Target, pancreas/duodenum homeobox protein 1: MQAPDTNTFAALFERETLDRIFPADRADRFFEALLGDPEEGAYDIRLRYNSFQNGQLLFDLELHQRPKKCLACNLTYGLPTVFARHPIINVQEVVDQIGRLLEGRGHCKGWTLGATQERSRKLHIVPLIIDWEA

Starting binder, a nanobody: QVQLQESGGGLVQAGGSLRLSCAAAGRTDSIDYMGWFRQAPGKEREFVGTMFLIAGVTYYADSVKGRFIISRDNAKNTVYLQMNSLKPEDTAVYYCAAAEFVPGSPDIKVYWGQGTQVTVSS

Folding the sequences together gives this model.
Amino acid sequence: MQAPDTNTFAALFERETLDRIFPADRADRFFEALLGDPEEGAYDIRLRYNSFQNGQLLFDLELHQRPKKCLACNLTYGLPTVFARHPIINVQEVVDQIGRLLEGRGHCKGWTLGATQERSRKLHIVPLIIDWEA
Amino acid sequence: QVQLQESGGGLVQAGGSLRLSCAAAGRTDSIDYMGWFRQAPGKEREFVGTMFLIAGVTYYADSVKGRFIISRDNAKNTVYLQMNSLKPEDTAVYYCAAAEFVPGSPDIKVYWGQGTQVTVSS
């Protein structure tokens, strides 16, 4: 069986589709619950597709610094543990929706969140790694 | 349910330090995060800082970042707020809060303490 092409998955995981799966207001709800005020949150959260390789679908939860806030002033390296269990971030729901979009092409064997990566002072990444079997 | 008891408030000179404690009792095994809010006279209650208990991850309001440190003592179900380099603007009633995730719901249930007064003189 021919391995799935990264370009095939890229066509399925366009920004508009992923914004439906992980709406922008989810970050506001997360900060409302944590801080009592969504405007005090330091970042927005966006789901973006990265690649498919070695039987894994790789997505990024992108933490984008908000205007007049300091993302780098926050310790984001512990967020994978927090996000994996958080009912508002709800990674399991995200994975379920991705699985429904790919129905008929394989199934999810599990998922994990990887260690936070600092791409810039204004952008940190929490990798979402989905084990996928055709 | 969860009951919270703050202690450690008082009068301190500007530049000084104070440590607040928040002891949790009741069904404490369900608490997902604990934190601190404060309310100055004539102002709305504002966020100070919080700790996600499972990972020890902290998040602080910009106004206290670098000066306040949250820590915990698991054996006593107690969270602390170490307040350093205190300023008159830190004067407020400080409230402990504990929150738990509601199974099967995006809702978060929050429990509040009674508050402890901190007064910073100039």

The site centres on target helix residues A33, L34, L35, V82 and R85 and the loop at H86 and P87. The binder's CDR2 covers the hydrophobic part, helped by CDR1 and framework residues F37 and F47, while CDR3 meets the loop. Numbering is sequential along each chain.

All structures and outcomes here are computed, not measured. Each variant is built from and compared with the reference, the best design so far, and only improvements carry forward.

## Variant 1

Q: How does P to Y at position 106 affect the binder?

A: It probably falls far below the reference. This CDR3 proline only grazes target P87 and I88, and with tyrosine no reliable pose emerges. Proline's rigidity may support the loop in this design.

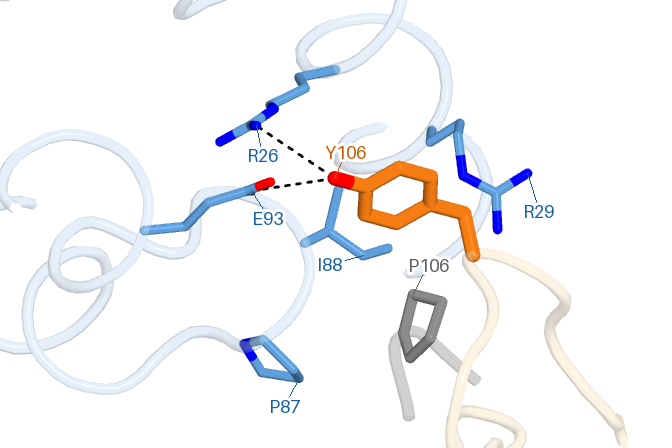
P to Y at 106 (old side chain gray, new orange), with target R26, P87, I88 and E93 in blue. Dashes in these pictures mark polar contacts in a single prediction; the text follows the consensus of the predictions, so the two can differ.

## Variant 2

Q: Do F to S at position 101 and I to L at 108 disrupt association?

A: Yes, severe disruption is predicted, with no settled pose. In CDR3, F101 rests against target R85, H86 and P87, while I108 makes only slight contact. Small, polar serine may forfeit that packing, but neither substitution is isolated.

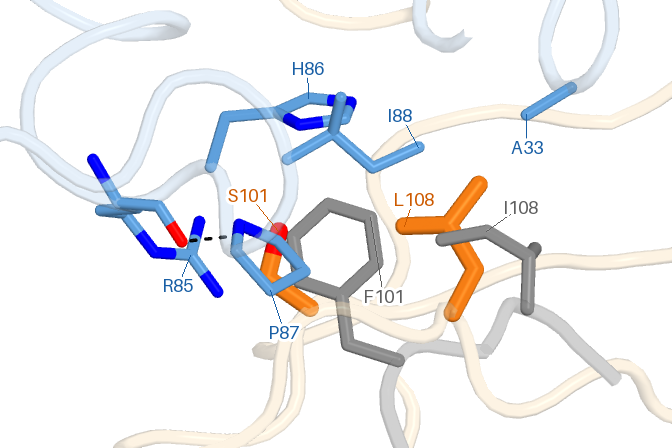
F to S at 101 and I to L at 108, near target R85, H86 and P87.

## Variant 3

Q: With D to E at position 32 and V to R at 110, does the binder hold on differently?

A: Yes, it is predicted to hold better, and becomes the reference. In CDR1, E32 keeps the salt bridge to target R85. In CDR3, where valine has no steady contact, the longer R110 hydrogen-bonds to the backbone of target A33. Either substitution could contribute.

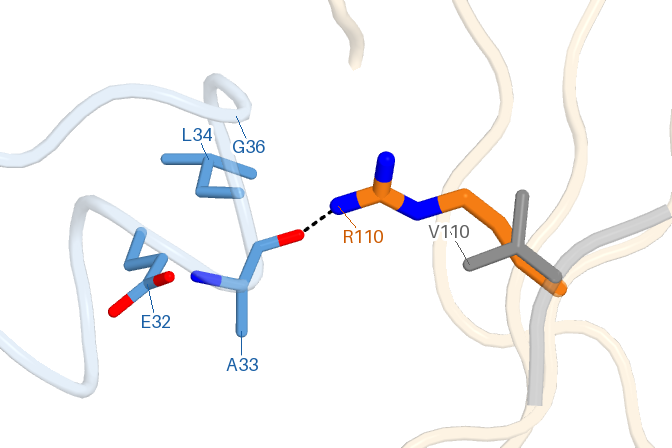
V to R at 110, near target E32, A33 and L34.

## Variant 4

Q: Do F to V at position 52 and F to M at 101 improve binding?

A: No, predicted binding declines sharply, leaving the pose uncertain. The reference's CDR2 residue F52 covers target F30, L34 and V82, and F101 covers R85 to P87. Removing both rings plausibly strips away too much packing surface.

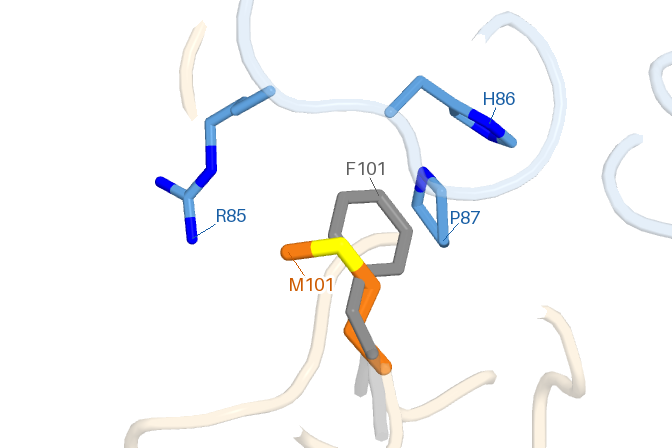
F to M at 101, near target R85, H86 and P87.

## Variant 5

Q: Does binding survive Y to K at position 33 and F to Y at 52 intact?

A: No, modelled binding weakens greatly, with no dependable pose. In CDR1, Y33 hydrogen-bonds to target A33's backbone and leans on L34. Lysine's charge, or the new hydroxyl at 52, may suit this hydrophobic patch poorly.

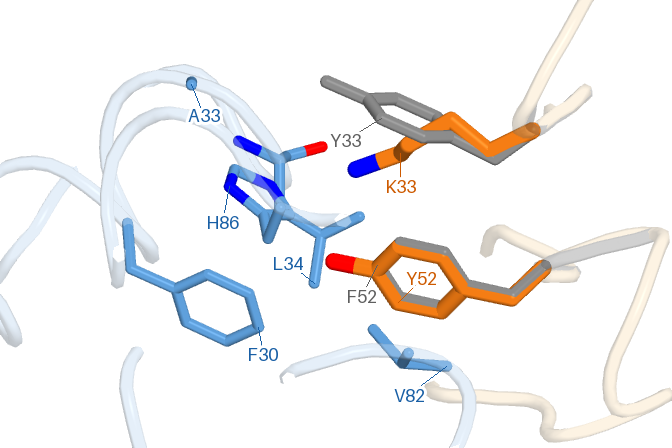
Y to K at 33 and F to Y at 52, laid onto the reference pose near target A33, L34 and V82.

## Variant 6

Q: How does A to H at position 55 compare with the reference?

A: It probably underperforms by a wide margin, and cannot be placed reliably. This CDR2 alanine sits against target T81, where a ring may not fit.

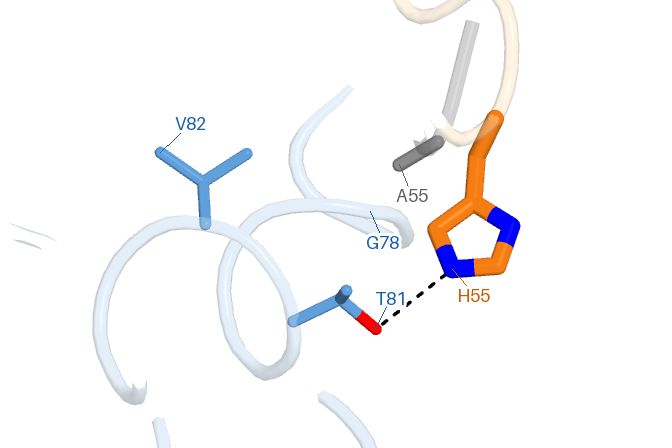
A to H at 55, near target G78, T81 and V82.

## Variant 7

Q: Does Y to R at position 59 disrupt association?

A: Yes, computed association suffers badly, and no clear pose remains. In CDR2, Y59 contacts target F31, L34, L35 and N74 and hydrogen-bonds to the E40 and A42 backbone. Charged arginine likely mismatches this largely nonpolar surface.

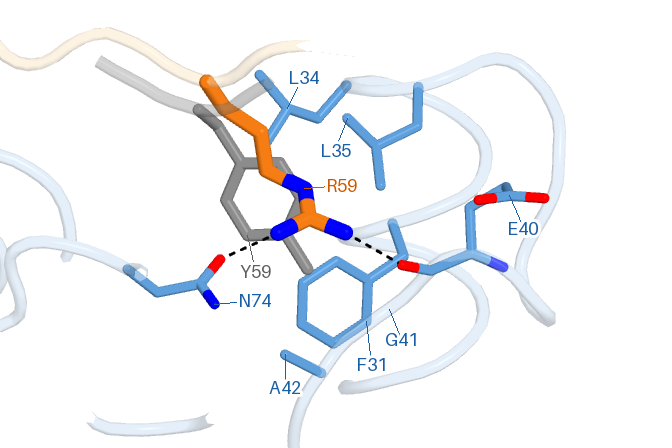
Y to R at 59, near target F31, L34, L35 and N74.

## Variant 8

Q: If we swap I to Y at position 54 and Y to W at 59, does the hold change?

A: Not really; it is predicted to be about the same, so the reference stays. In CDR2, Y54 meets target T81 and R85 as isoleucine does. W59 contacts target L34 and L79 without tyrosine's hydrogen bonds, and binder F52 leaves target F30. A ring at 59 may matter more than those bonds.

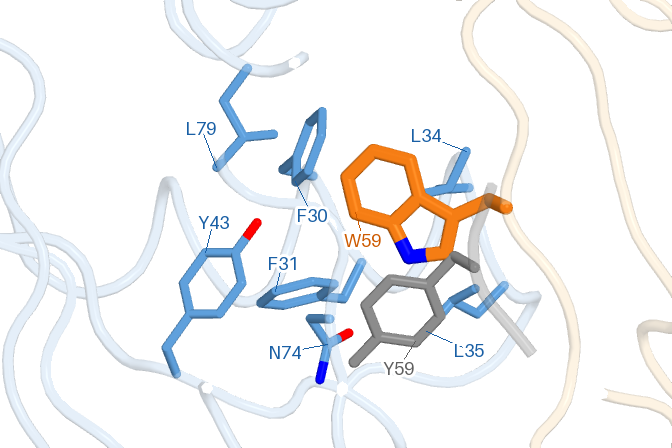
Y to W at 59, near target F31, L34 and L79.

## Variant 9

Q: Compared with the reference, does V to K at position 57 improve binding?

A: No, expected binding drops steeply, without a convincing pose. This CDR2 valine nestles against target G78 and V82, probably too snug and nonpolar a spot for lysine.

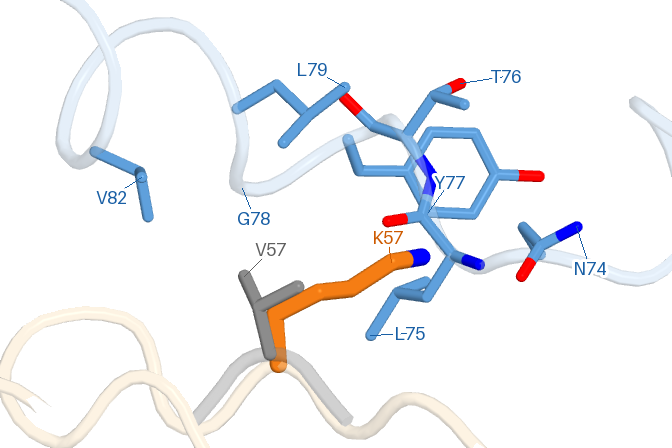
V to K at 57, laid onto the reference pose near target G78, L79 and V82.

## Variant 10

Q: Does binding survive Y to R at position 33 and I to L at 108?

A: No, it is predicted to weaken greatly, and the pose is unresolved. In the reference, Y33 engages target A33 and L34, and I108 lies against target P87 and I88. Losing the ring or altering the branching could upset that fit.

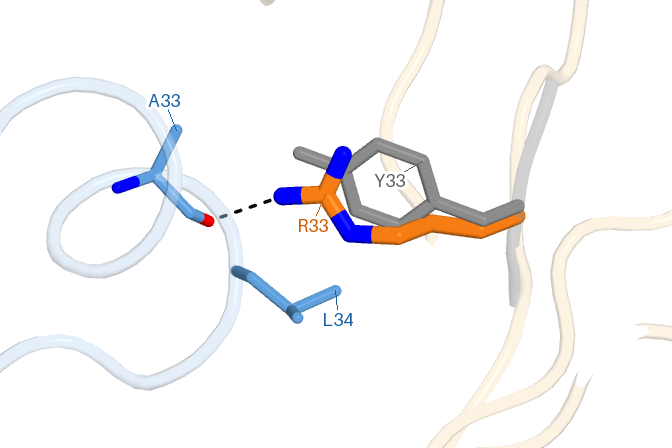
Y to R at 33, near target A33 and L34.

## Variant 11

Q: How do Y to R at position 33 and Y to F at 59 affect the binder?

A: It probably does far worse, lacking any trustworthy pose. One substitution removes the ring beside target A33 and L34; the other removes the hydroxyl that likely bonds to target E40 and A42. This pairing alone cannot separate their effects.

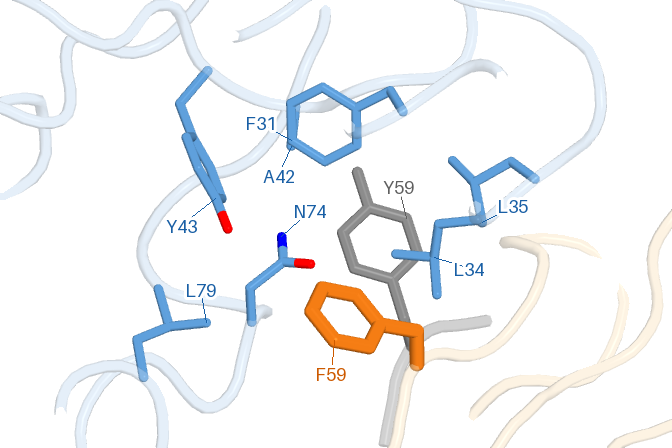
Y to F at 59, near target L34, A42 and L79.

## Variant 12

Q: Does Y to F at position 59 alone disrupt association?

A: No, predicted association improves, making this the reference. F59 settles against target L34 and L79 without tyrosine's hydrogen bonds, while binder F52 trades target F30 for H86. A purely nonpolar ring seems to suit the leucines. This also implicates R33 in variant 11's decline.

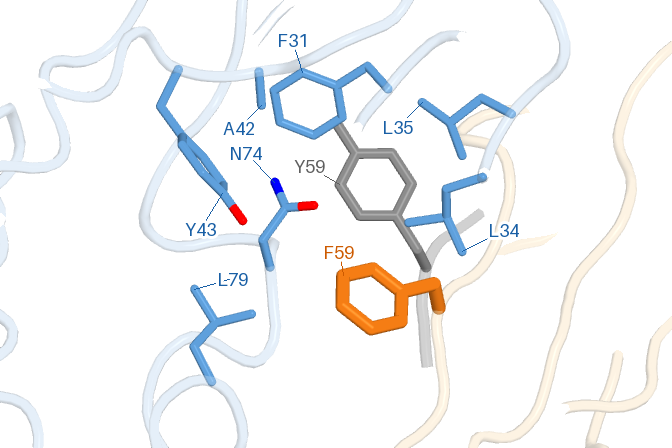
Y to F at 59, near target F31, L34 and L79.

## Variant 13

Q: With S to E at position 105, does the binder hold on differently?

A: Not really; the modelled hold is similar, and the reference stays. Either residue at this CDR3 position merely brushes target P87, so the charge probably finds no partner. Binder I108 gains contact with target A33, without evident benefit.

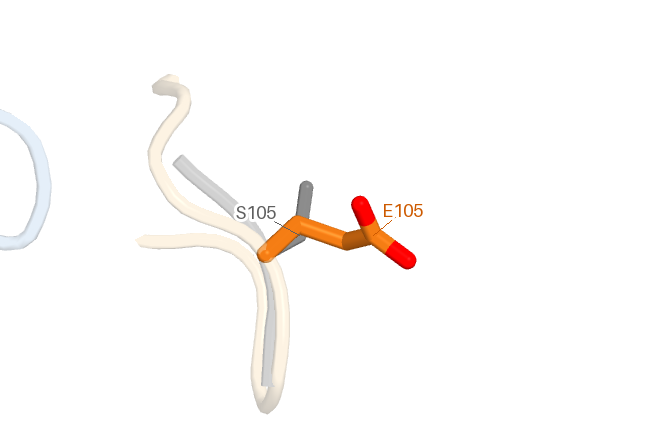
S to E at 105, with no target residue near enough to draw.

## Variant 14

Q: Do Y to R at position 33 and P to T at 106 improve binding?

A: No, predicted binding declines greatly. R33 keeps the hydrogen bond to target A33's backbone and adds contact with L34, while T106, like proline, only skims target P87 and I88. These contacts do not explain the loss, though it echoes the earlier R33 variants.

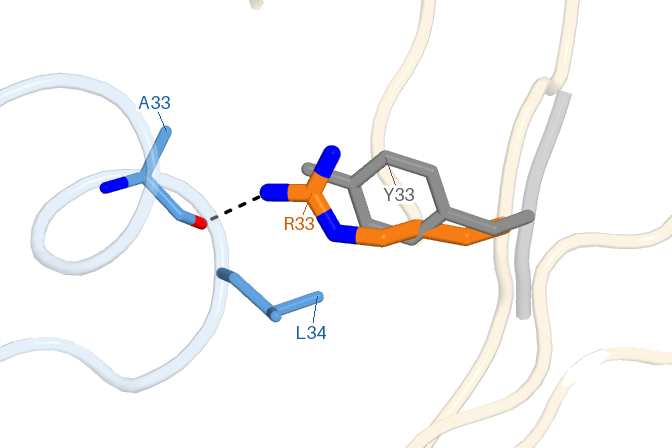
Y to R at 33, beside target A33 and L34.

## Variant 15

Q: Does binding survive T to Y at position 50 and F to Y at 59 intact?

A: No, computed binding weakens sharply. CDR2 position 50 still touches target L34, but 59 moves from target L34 and L79 to F31 and N74. Restoring Y59 undoes an earlier gain, and bulky Y50 may also crowd it away from L34.

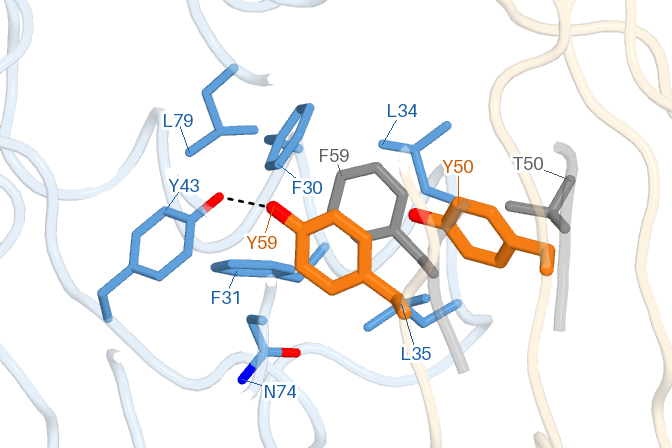
T to Y at 50 and F to Y at 59, near target F31, L34, N74 and L79.

## Variant 16

Q: How does F to V at position 52 alone affect the binder?

A: It probably falls far short of the reference. F52 spans target L34, V82 and H86, whereas valine reaches only V82. Binder Y33 switches its hydrogen bond from target A33 to H86, and F37 and I108 gain contacts, apparently without making up for the ring.

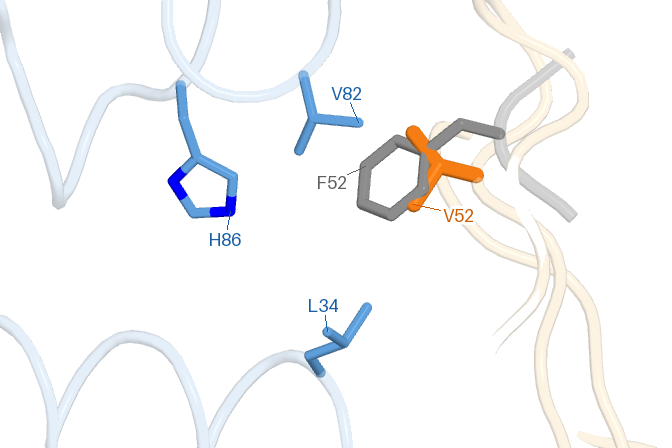
F to V at 52, near target L34, V82 and H86.

## Variant 17

Q: Do F to L at position 101 and P to Y at 106 disrupt association?

A: No, predicted association improves greatly, and both carry forward. The pose shifts: L101 covers target P87 and I88 rather than R85 to P87. Where proline makes only glancing contact, Y106 lies against target R26 and I88 and hydrogen-bonds to E93.

Binder E32 exchanges its salt bridge with target R85 for packing against P87, Y33 bonds to target H86 instead of A33, and T50 leaves target L34. Since Y106 alone fares poorly in variant 1, its value seems to depend on context, perhaps room freed by L101 or the substitutions kept since.

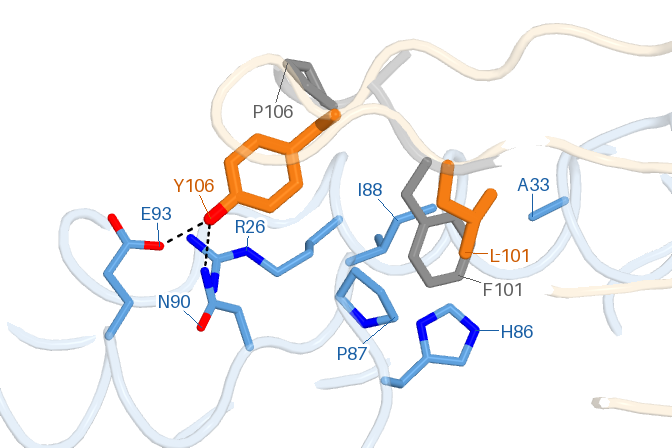
F to L at 101 and P to Y at 106, with the earlier binder laid onto this variant's pose, near target R26, P87, I88 and E93.

## What this target wants

Variant 17 is the best overall, with far better predicted binding than the start. It carries binder substitutions to E32, F59, L101, Y106 and R110.

Final sequence: QVQLQESGGGLVQAGGSLRLSCAAAGRTDSIEYMGWFRQAPGKEREFVGTMFLIAGVTFYADSVKGRFIISRDNAKNTVYLQMNSLKPEDTAVYYCAAAELVPGSYDIKRYWGQGTQVTVSS

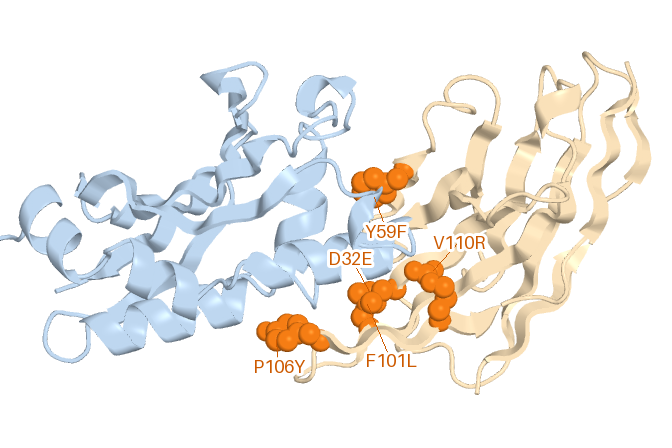
The final complex, target pale blue and binder pale orange, with side chains differing from the start as orange spheres.

The predictions favor aromatic and nonpolar cover over target L34, L35, V82 and H86: binder Y33, F52 and F59, supported by F37, F47 and compact V57. In CDR3, they favor L101 and Y106 together around target P87 and I88, with I108 alongside. Hydrogen bonds complete the modelled interface, including Y33 to target H86, Y106 to target E93, and R110 to the backbone of target E32 and A33.

They disfavor positive charge at binder positions 33, 57 and 59, shrinking 52, and added bulk at 55 and possibly 50. Tyrosine at 106 is favored only in company, so it should be judged together with the rest of the design.